# Recognition of a Streptomyces GPP34 family protein by a helical minibinder

The target was a GPP34 family phosphoprotein from Streptomyces, or possibly one domain of it.

Target sequence: MRDMLSYLAAALPSPTGPQARLLALQCALRADDRGRTQLPPGLLRGMHLHGEGMWWRELEQAHWLHRPPLSSTNRAATQLLDATLLSPRPGRRGRARAADWALRTASAPALRNQGPGLQLAAVALAVHVSPGTASGTADAGQVARSCGLTGDQLITALEQLATTGVLNAWTLDAAMDDLAWQTVRQ

Starting minibinder, 68 residues: SDDAFRELLRKDDYVKARALEIADDIAESDDPGERSEYTEDLREILRDHGRNFSFEEVKRLLAVAAAQ

The predicted pose of the binder on its target:
């Protein structure tokens, strides 16, 4: 998961919004060996990404995916355009588990009605927390880039995550760009 | 009941997304065994959210989800 977020941070333009980044994560994890995805309408509705929104245009304008003509199903079809994503990667079962984990993490009850920016930040922090632990550390600049945030926007997001209870505590060493936080144990 | 399930779908975006995806997978499957596995997948998700529905109740709830 961390490698996927690092890839997307580099592959997508910095101004790419959080809806587009959450969508891209699902597309990348669900893609077949040829880079094709068919996203169920219910997935998009549960992510609040149904219909024609700017998140599709952002990903197409970045030349990261294109949307072929409608398939024979009611699913949203996409074709990923970055062949390096199709190089050695976890098997289909592992990617499916990662896609489910990302959806659960972004859709946590504490994040309901908090907006896609906090959902993405929660995912970006959660990938640094080892299973069975309740703490994480990361480079703050890297986390900010994964979310498409400035440093000040990241601080605002961390304060909001603490208010929701997703984070119990956080510290930032701005001189060293070292971010540390504690969550409720998963 | 159907109303409790509808309320869960309104309140929990993860359950909503998974229920609708499972309903789509069932509609596209022509294998009864595969459809039963998908039905059990939703039953497990609902149990993880504190809802203990029978297999037959989950089949009915999938029709409710598909109508959403």
């Amino acid at each position: 998961m961390r490698d996927m977020l690092s890839y997307l941070a580099a592959a997508l333009p910095s101004p790419t919004g959080p809806q587009a980044r959450l969508l891209a994560l699902q597309c990348a994890l669900r893609a077949d060996d040829r880079g094709r995805t068919q996203l169920p309408p219910g997935l998009l509705r549960g992510m609040h990404l149904h219909g024609e929104g700017m998140w599709w245009r952002e990903l197409e304008q970045a030349h990261w995916l294109h949307r072929p003509p409608l398939s024979s199903t009611n699913r949203a079809a996409t074709q990923l355009l970055d062949a390096t994503l199709l190089s050695p990667r976890p098997g289909r079962r592992g990617r499916a588990r990662a896609a489910d984990w990302a959806l659960r993490t972004a859709s946590a009850p504490a994040l309901r009605n908090q907006g896609p920016g906090l959902q993405l930040a929660a995912v970006a922090l959660a990938v640094h927390v080892s299973p069975g632990t309740a703490s994480g550390t990361a480079d703050a600049g890297q986390v900010a880039r994964s979310c498409g945030l400035t440093g000040d926007q990241l601080i605002t997001a961390l304060e909001q995550l603490a208010t929701t209870g997703v984070l119990n505590a956080w510290t930032l060493d701005a001189a060293m760009d070292d971010l540390a936080w504690q969550t409720v144990r998963q | 009941s159907d109303d409790a399930f509808r309320e869960l779908l309104r309140k929990d975006d993860y359950v909503k997304a998974r229920a609708l995806e499972i309903a789509d997978d069932i509609a596209e499957s022509d294998d009864p065994g595969e459809r039963s596995e998908y039905t059990e997948d939703l039953r497990e998700i609902l149990r993880d959210h504190g809802r203990n529905f029978s297999f037959e109740e989950v089949k009915r709830l999938l029709a409710v989800a598909a109508a959403q």

The target's site combined a largely nonpolar patch (P40, P41, G42, L43, G46 and L103) with the acidic D100 and several arginines, including R30, R45, R75 and R112. The binder met it mainly through its second helix. All structures and binding effects described here were predicted by computation, not measured in a laboratory. Each design was compared with its parent sequence, the best found up to that point.

## 1. D24S

Binder D24, in helix 2, rested against target P41. The D24S variant showed a large loss of predicted affinity and was discarded. No reliable binding pose emerged, leaving the cause unclear.

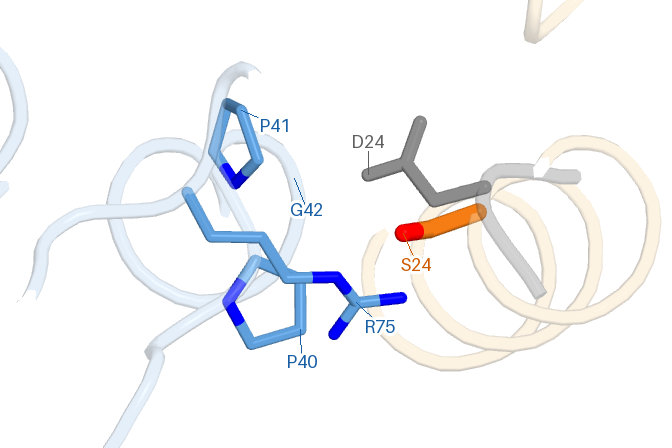
D24S overlaid on the parent's pose near target P40, P41, G42 and R75, with the old side chain gray, the new one orange and target residues blue. Throughout, dashed lines are the polar contacts of just the one model drawn; the text follows the consensus of the predictions, so the two can differ.

## 2. D12I+E28Y

Binder D12, in a loop, grazed target R112, while E28 in helix 2 formed a salt bridge with target R75. Grafting D12I+E28Y onto the parent sequence greatly loosened its predicted grip. The binder could not be placed with confidence, perhaps because both substitutions removed negative charge near target arginines.

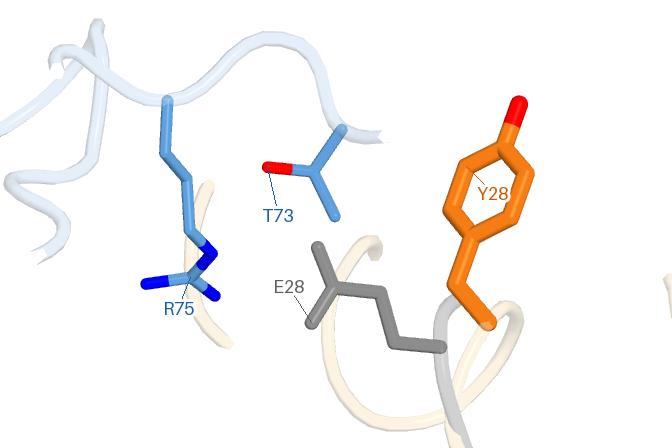
E28Y overlaid on the parent's pose beside target T73 and R75.

## 3. D13P+R18L+E28Q

Along helix 2, binder D13, R18 and E28 formed salt bridges with target R112, D100 and R75, respectively. Once D13P+R18L+E28Q was introduced, predicted binding became far weaker. No dependable pose remained. Neutralizing these charge pairs was a plausible cause, although no single substitution could be blamed.

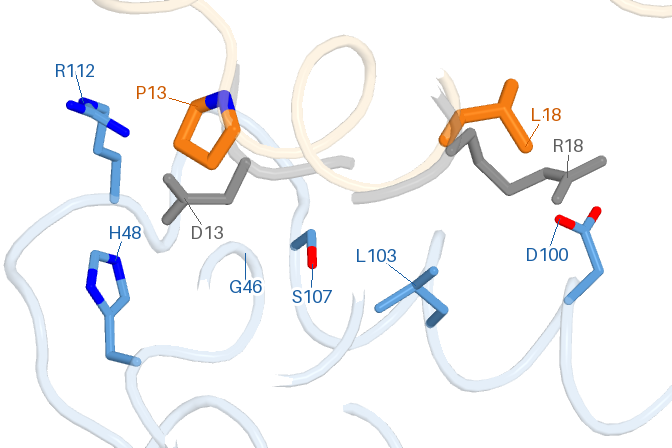
D13P+R18L overlaid on the parent's pose near target H48, D100, L103 and R112.

## 4. A17V+L20M+E28D

In helix 2, binder A17 lay against target L43, G46 and L103, L20 against target G42 and R45, and E28 against target R75. With A17V+L20M+E28D, the binder was predicted to bind more avidly, and this design became the parent sequence.

V17 touched target L43 and G46, M20 kept leucine's partners, and the shorter D28 preserved the salt bridge. Elsewhere, binder Q68 gained a backbone hydrogen bond to target R45, while binder D13 lost its hydrogen bond to target H48. The larger valine and flexible methionine may have fitted better over the target's glycines, which leave room by lacking side chains.

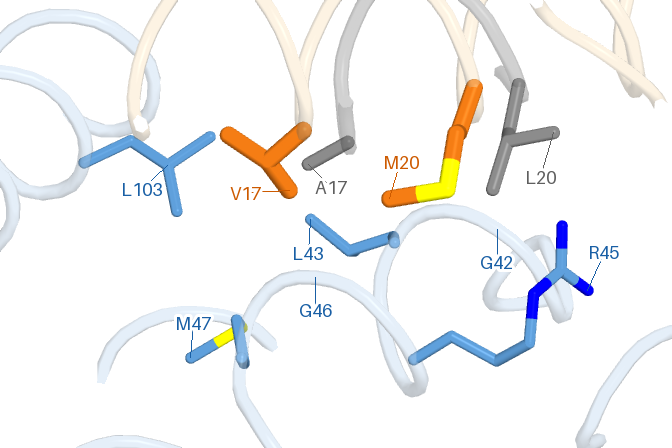
A17V+L20M beside target G42, L43, R45, G46 and L103.

## 5. R18M+M20R+A66V

Binder R18 paired with target D100, M20 covered target G42 and R45, and A66 in helix 4 brushed that same arginine. The R18M+M20R+A66V variant suffered a large loss of predicted affinity. Its placement was uncertain, possibly because it removed a salt bridge while bringing positive charge toward target R45.

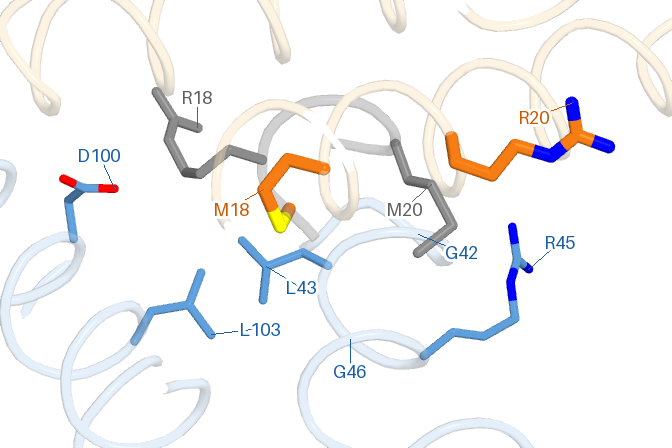
R18M+M20R near target G42, R45, D100 and L103.

## 6. D13E+E21K+D24Y

Binder D13 and E21 paired with target R112 and R30, respectively. Binder D24 now lay against target P40 and P41 and hydrogen-bonded to the backbone of target G42. Adding D13E+E21K+D24Y sharply weakened the modelled grip. No convincing complex formed. Lysine may have repelled target R30, and tyrosine may have crowded the prolines.

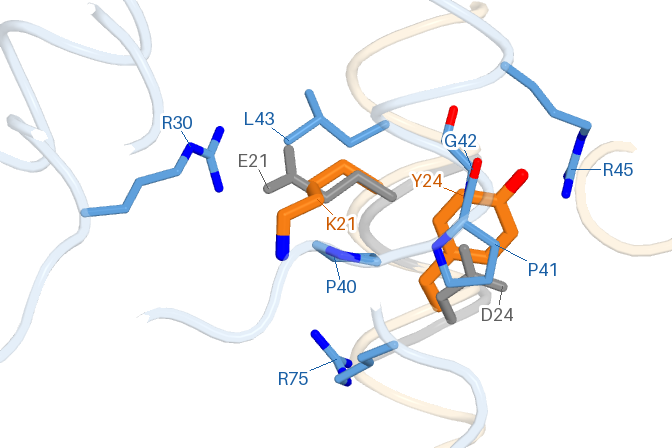
E21K+D24Y overlaid on the parent's pose near target R30, P40, P41 and G42.

## 7. R10E+V17I+M20L

Binder R10, in helix 1, made a backbone hydrogen bond to target R112, while V17 and M20 covered the target's G42–G46 stretch. Once R10E+V17I+M20L was introduced, the design became a weaker binder in the prediction and was set aside.

E10 kept the backbone bond, but I17 touched only target G46 and L20 only target G42. Binder Q68 also lost its bond to target R45. Reduced contact with that arginine may have mattered, though the substitutions' effects were not separated here.

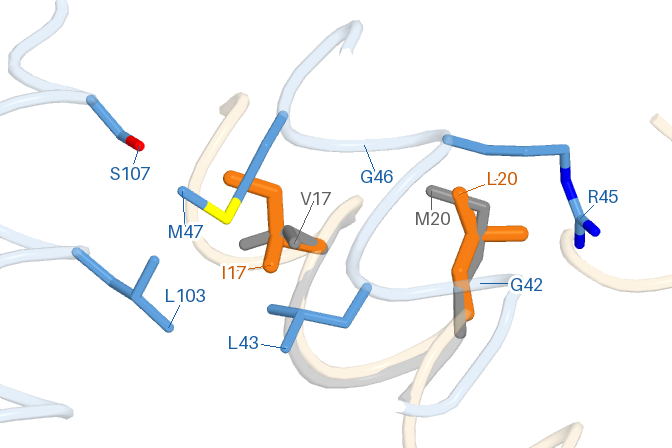
V17I+M20L beside target G42, L43, R45 and G46.

## 8. D13Y

Binder D13, at the start of helix 2, formed a salt bridge with target R112. With D13Y, the binder was expected to bind far less avidly. This substitution alone left no trustworthy pose, suggesting that the position needed its negative charge, could not accommodate an aromatic ring, or both.

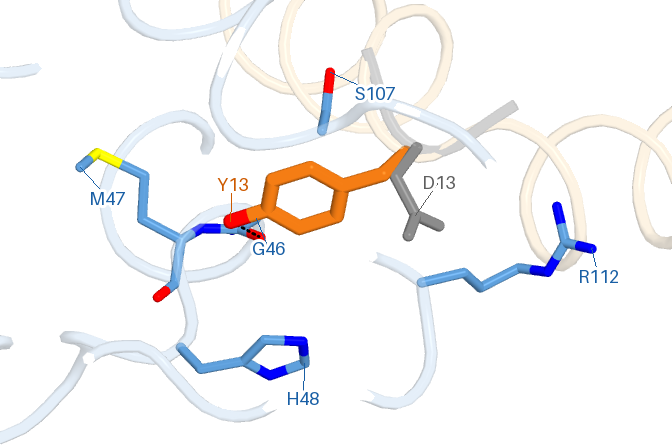
D13Y near target H48, S107 and R112.

## 9. R10F+E21K+D25K

Binder R10 shared a backbone hydrogen bond with target R112, while E21 and D25 paired with target R30 and R75. The R10F+E21K+D25K variant showed a steep fall in predicted affinity. Its binding mode was unresolved, probably because the lysines turned attraction to those arginines into repulsion.

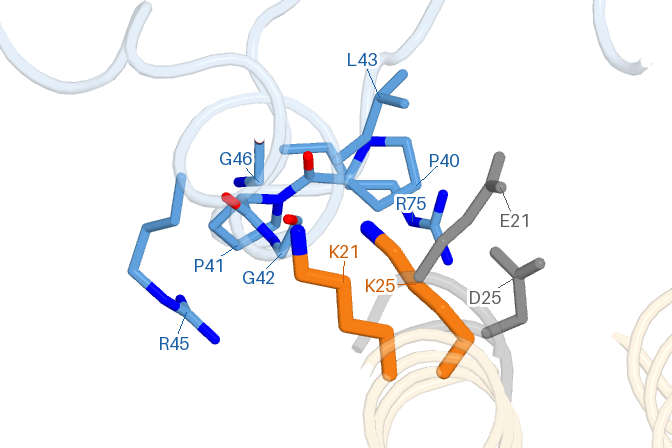
E21K+D25K overlaid on the parent's pose near target P40, L43 and R75.

## 10. R18E+E21Y+D25S

On successive helical turns, binder R18, E21 and D25 formed salt bridges with target D100, R30 and R75. Grafting R18E+E21Y+D25S onto the parent sequence severely loosened its computed hold. No credible pose was found. The substitutions removed those charge pairs, and E18 may also have repelled target D100.

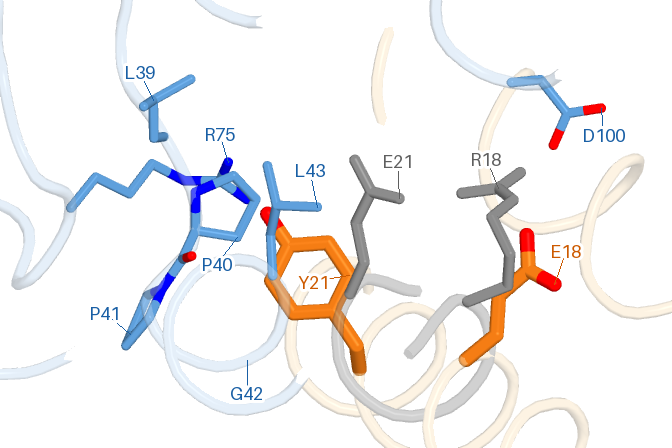
R18E+E21Y overlaid on the parent's pose near target P40, L43, R75 and D100.

## 11. V17I

Binder V17 sat against target L43 and G46. Once V17I was introduced, predicted binding became tighter, and the substitution was carried forward.

Isoleucine had the same partners, so the contacts did not explain the gain, although its extra carbon may have filled the space more snugly. The loss in design 7 therefore probably arose from the accompanying substitutions or their combination with I17.

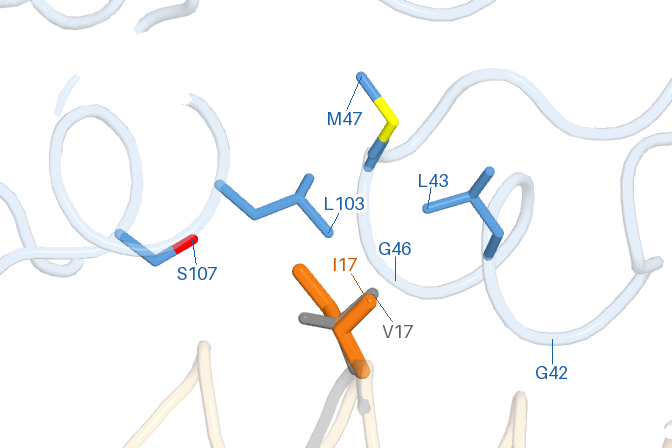
V17I beside target L43, G46, M47 and L103.

## 12. D24S+D25N

Binder D24 contacted target P40, P41 and G42 and made a backbone hydrogen bond to target R75, the salt-bridge partner of binder D25. With D24S+D25N, the binder was predicted to bind more avidly, and it became the parent sequence.

S24 kept the proline contacts and the hydrogen bond to the target G42 backbone, though not the bond to target R75. N25 held that arginine through a hydrogen bond. Binder I17 traded target L43 for L103, while M20 reached target G46 and E21 reached target L43, suggesting that the helix had settled differently. Since D24S alone had fared badly in design 1, serine apparently depended on N25 or on the substitutions inherited since then.

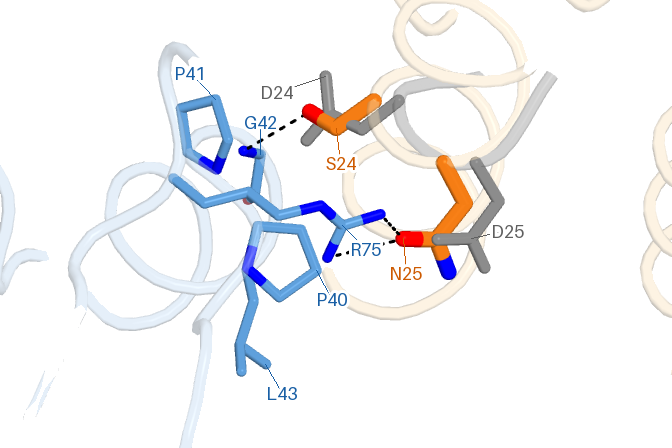
D24S+D25N beside target P40, P41, G42 and R75.

## 13. I17H+S24W+N25Y

Binder I17 touched target G46, M47 and L103, S24 lay against the target's P40–G42 stretch, and N25 hydrogen-bonded to target R75. The I17H+S24W+N25Y variant showed a large loss of predicted affinity.

The binder adopted a different pose, with H17 on target P40, G42 and L43, W24 on target Q38, P40 and R75, and Y25 on target R92 and A96. The rings were probably too bulky for the earlier arrangement.

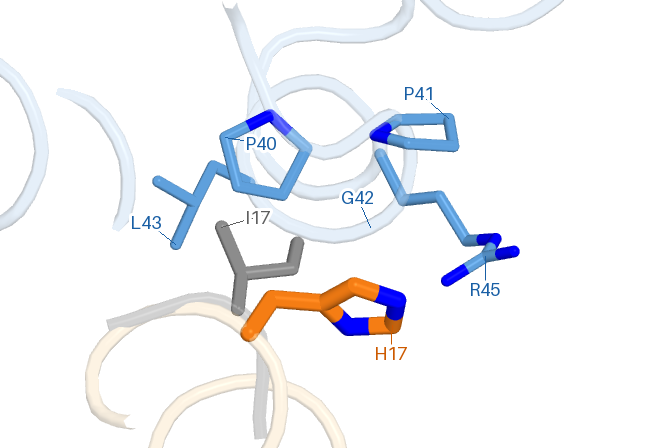
I17H near target P40, G42 and L43, with the parent binder overlaid on the new pose.

## 14. K11E+A67P+Q68L

Binder K11, in helix 1, only skimmed target R112. At the binder's C-terminus, A67 had no lasting target contact and Q68 made a backbone hydrogen bond to target R45. Grafting on K11E+A67P+Q68L improved the predicted grip, and these substitutions were retained.

E11 and L68 merely grazed their respective arginines, and P67 made no steady contact, so the contacts offered no clear explanation. A more negative binder may simply have suited this arginine-rich site.

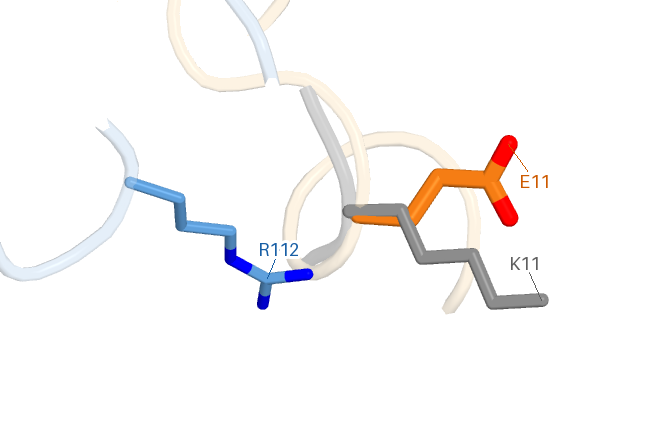
K11E beside target R112.

## 15. M20S

Binder M20 stretched across target G42, R45 and G46. Once M20S was introduced, predicted binding became far weaker. Serine touched target G42 and hydrogen-bonded to its backbone but no longer reached the other partners. Neither this bond nor relief of a like-charge approach between binder R18 and target R30 seemed to compensate for methionine's lost packing.

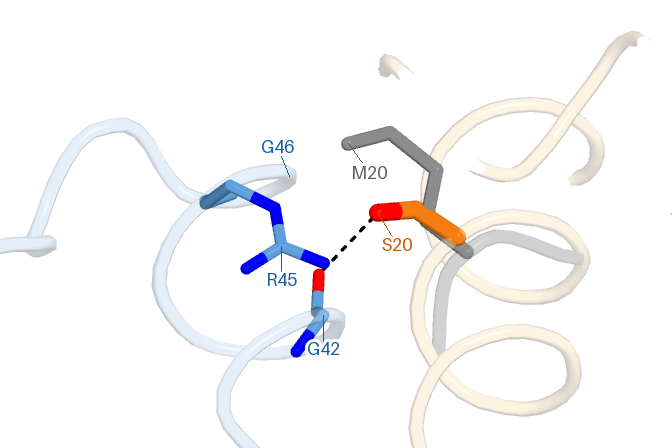
M20S beside target G42, R45 and G46.

## What the target wants from a binder

Design 14 was best overall, with a confidently modelled interface and far better predicted binding than the start. It carried K11E+A17I+L20M+D24S+D25N+E28D+A67P+Q68L.

Final sequence: SDDAFRELLREDDYVKIRAMEIASNIADSDDPGERSEYTEDLREILRDHGRNFSFEEVKRLLAVAAPL

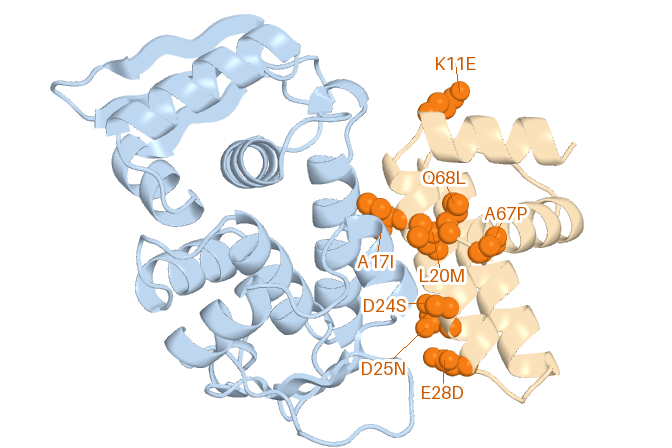
The final complex, with the target pale blue, the binder pale orange and side chains differing from the start as orange spheres.

The predictions favored a binder helix with a nonpolar center: isoleucine at 17 against target G46 and L103, and methionine at 20 across target G42, R45 and G46. Binder Y14, never varied, packed against target L103 and R104 and hydrogen-bonded to target D100. Position 24 suited a compact hydrogen-bonding residue, with serine succeeding only in the later background alongside N25.

Around this center, the predictions favored complementary polar groups: binder R18 for target D100, E21 for target R30, and N25 and D28 for target R75. Binder D13 was preferred to tyrosine, although its salt bridge was absent from the final interface. The computed outcomes argued against shrinking position 20 to serine and, on evidence from combined substitutions only, against positive charge at 20, 21 or 25 and aromatic rings at 17, 21, 24, 25 or 28.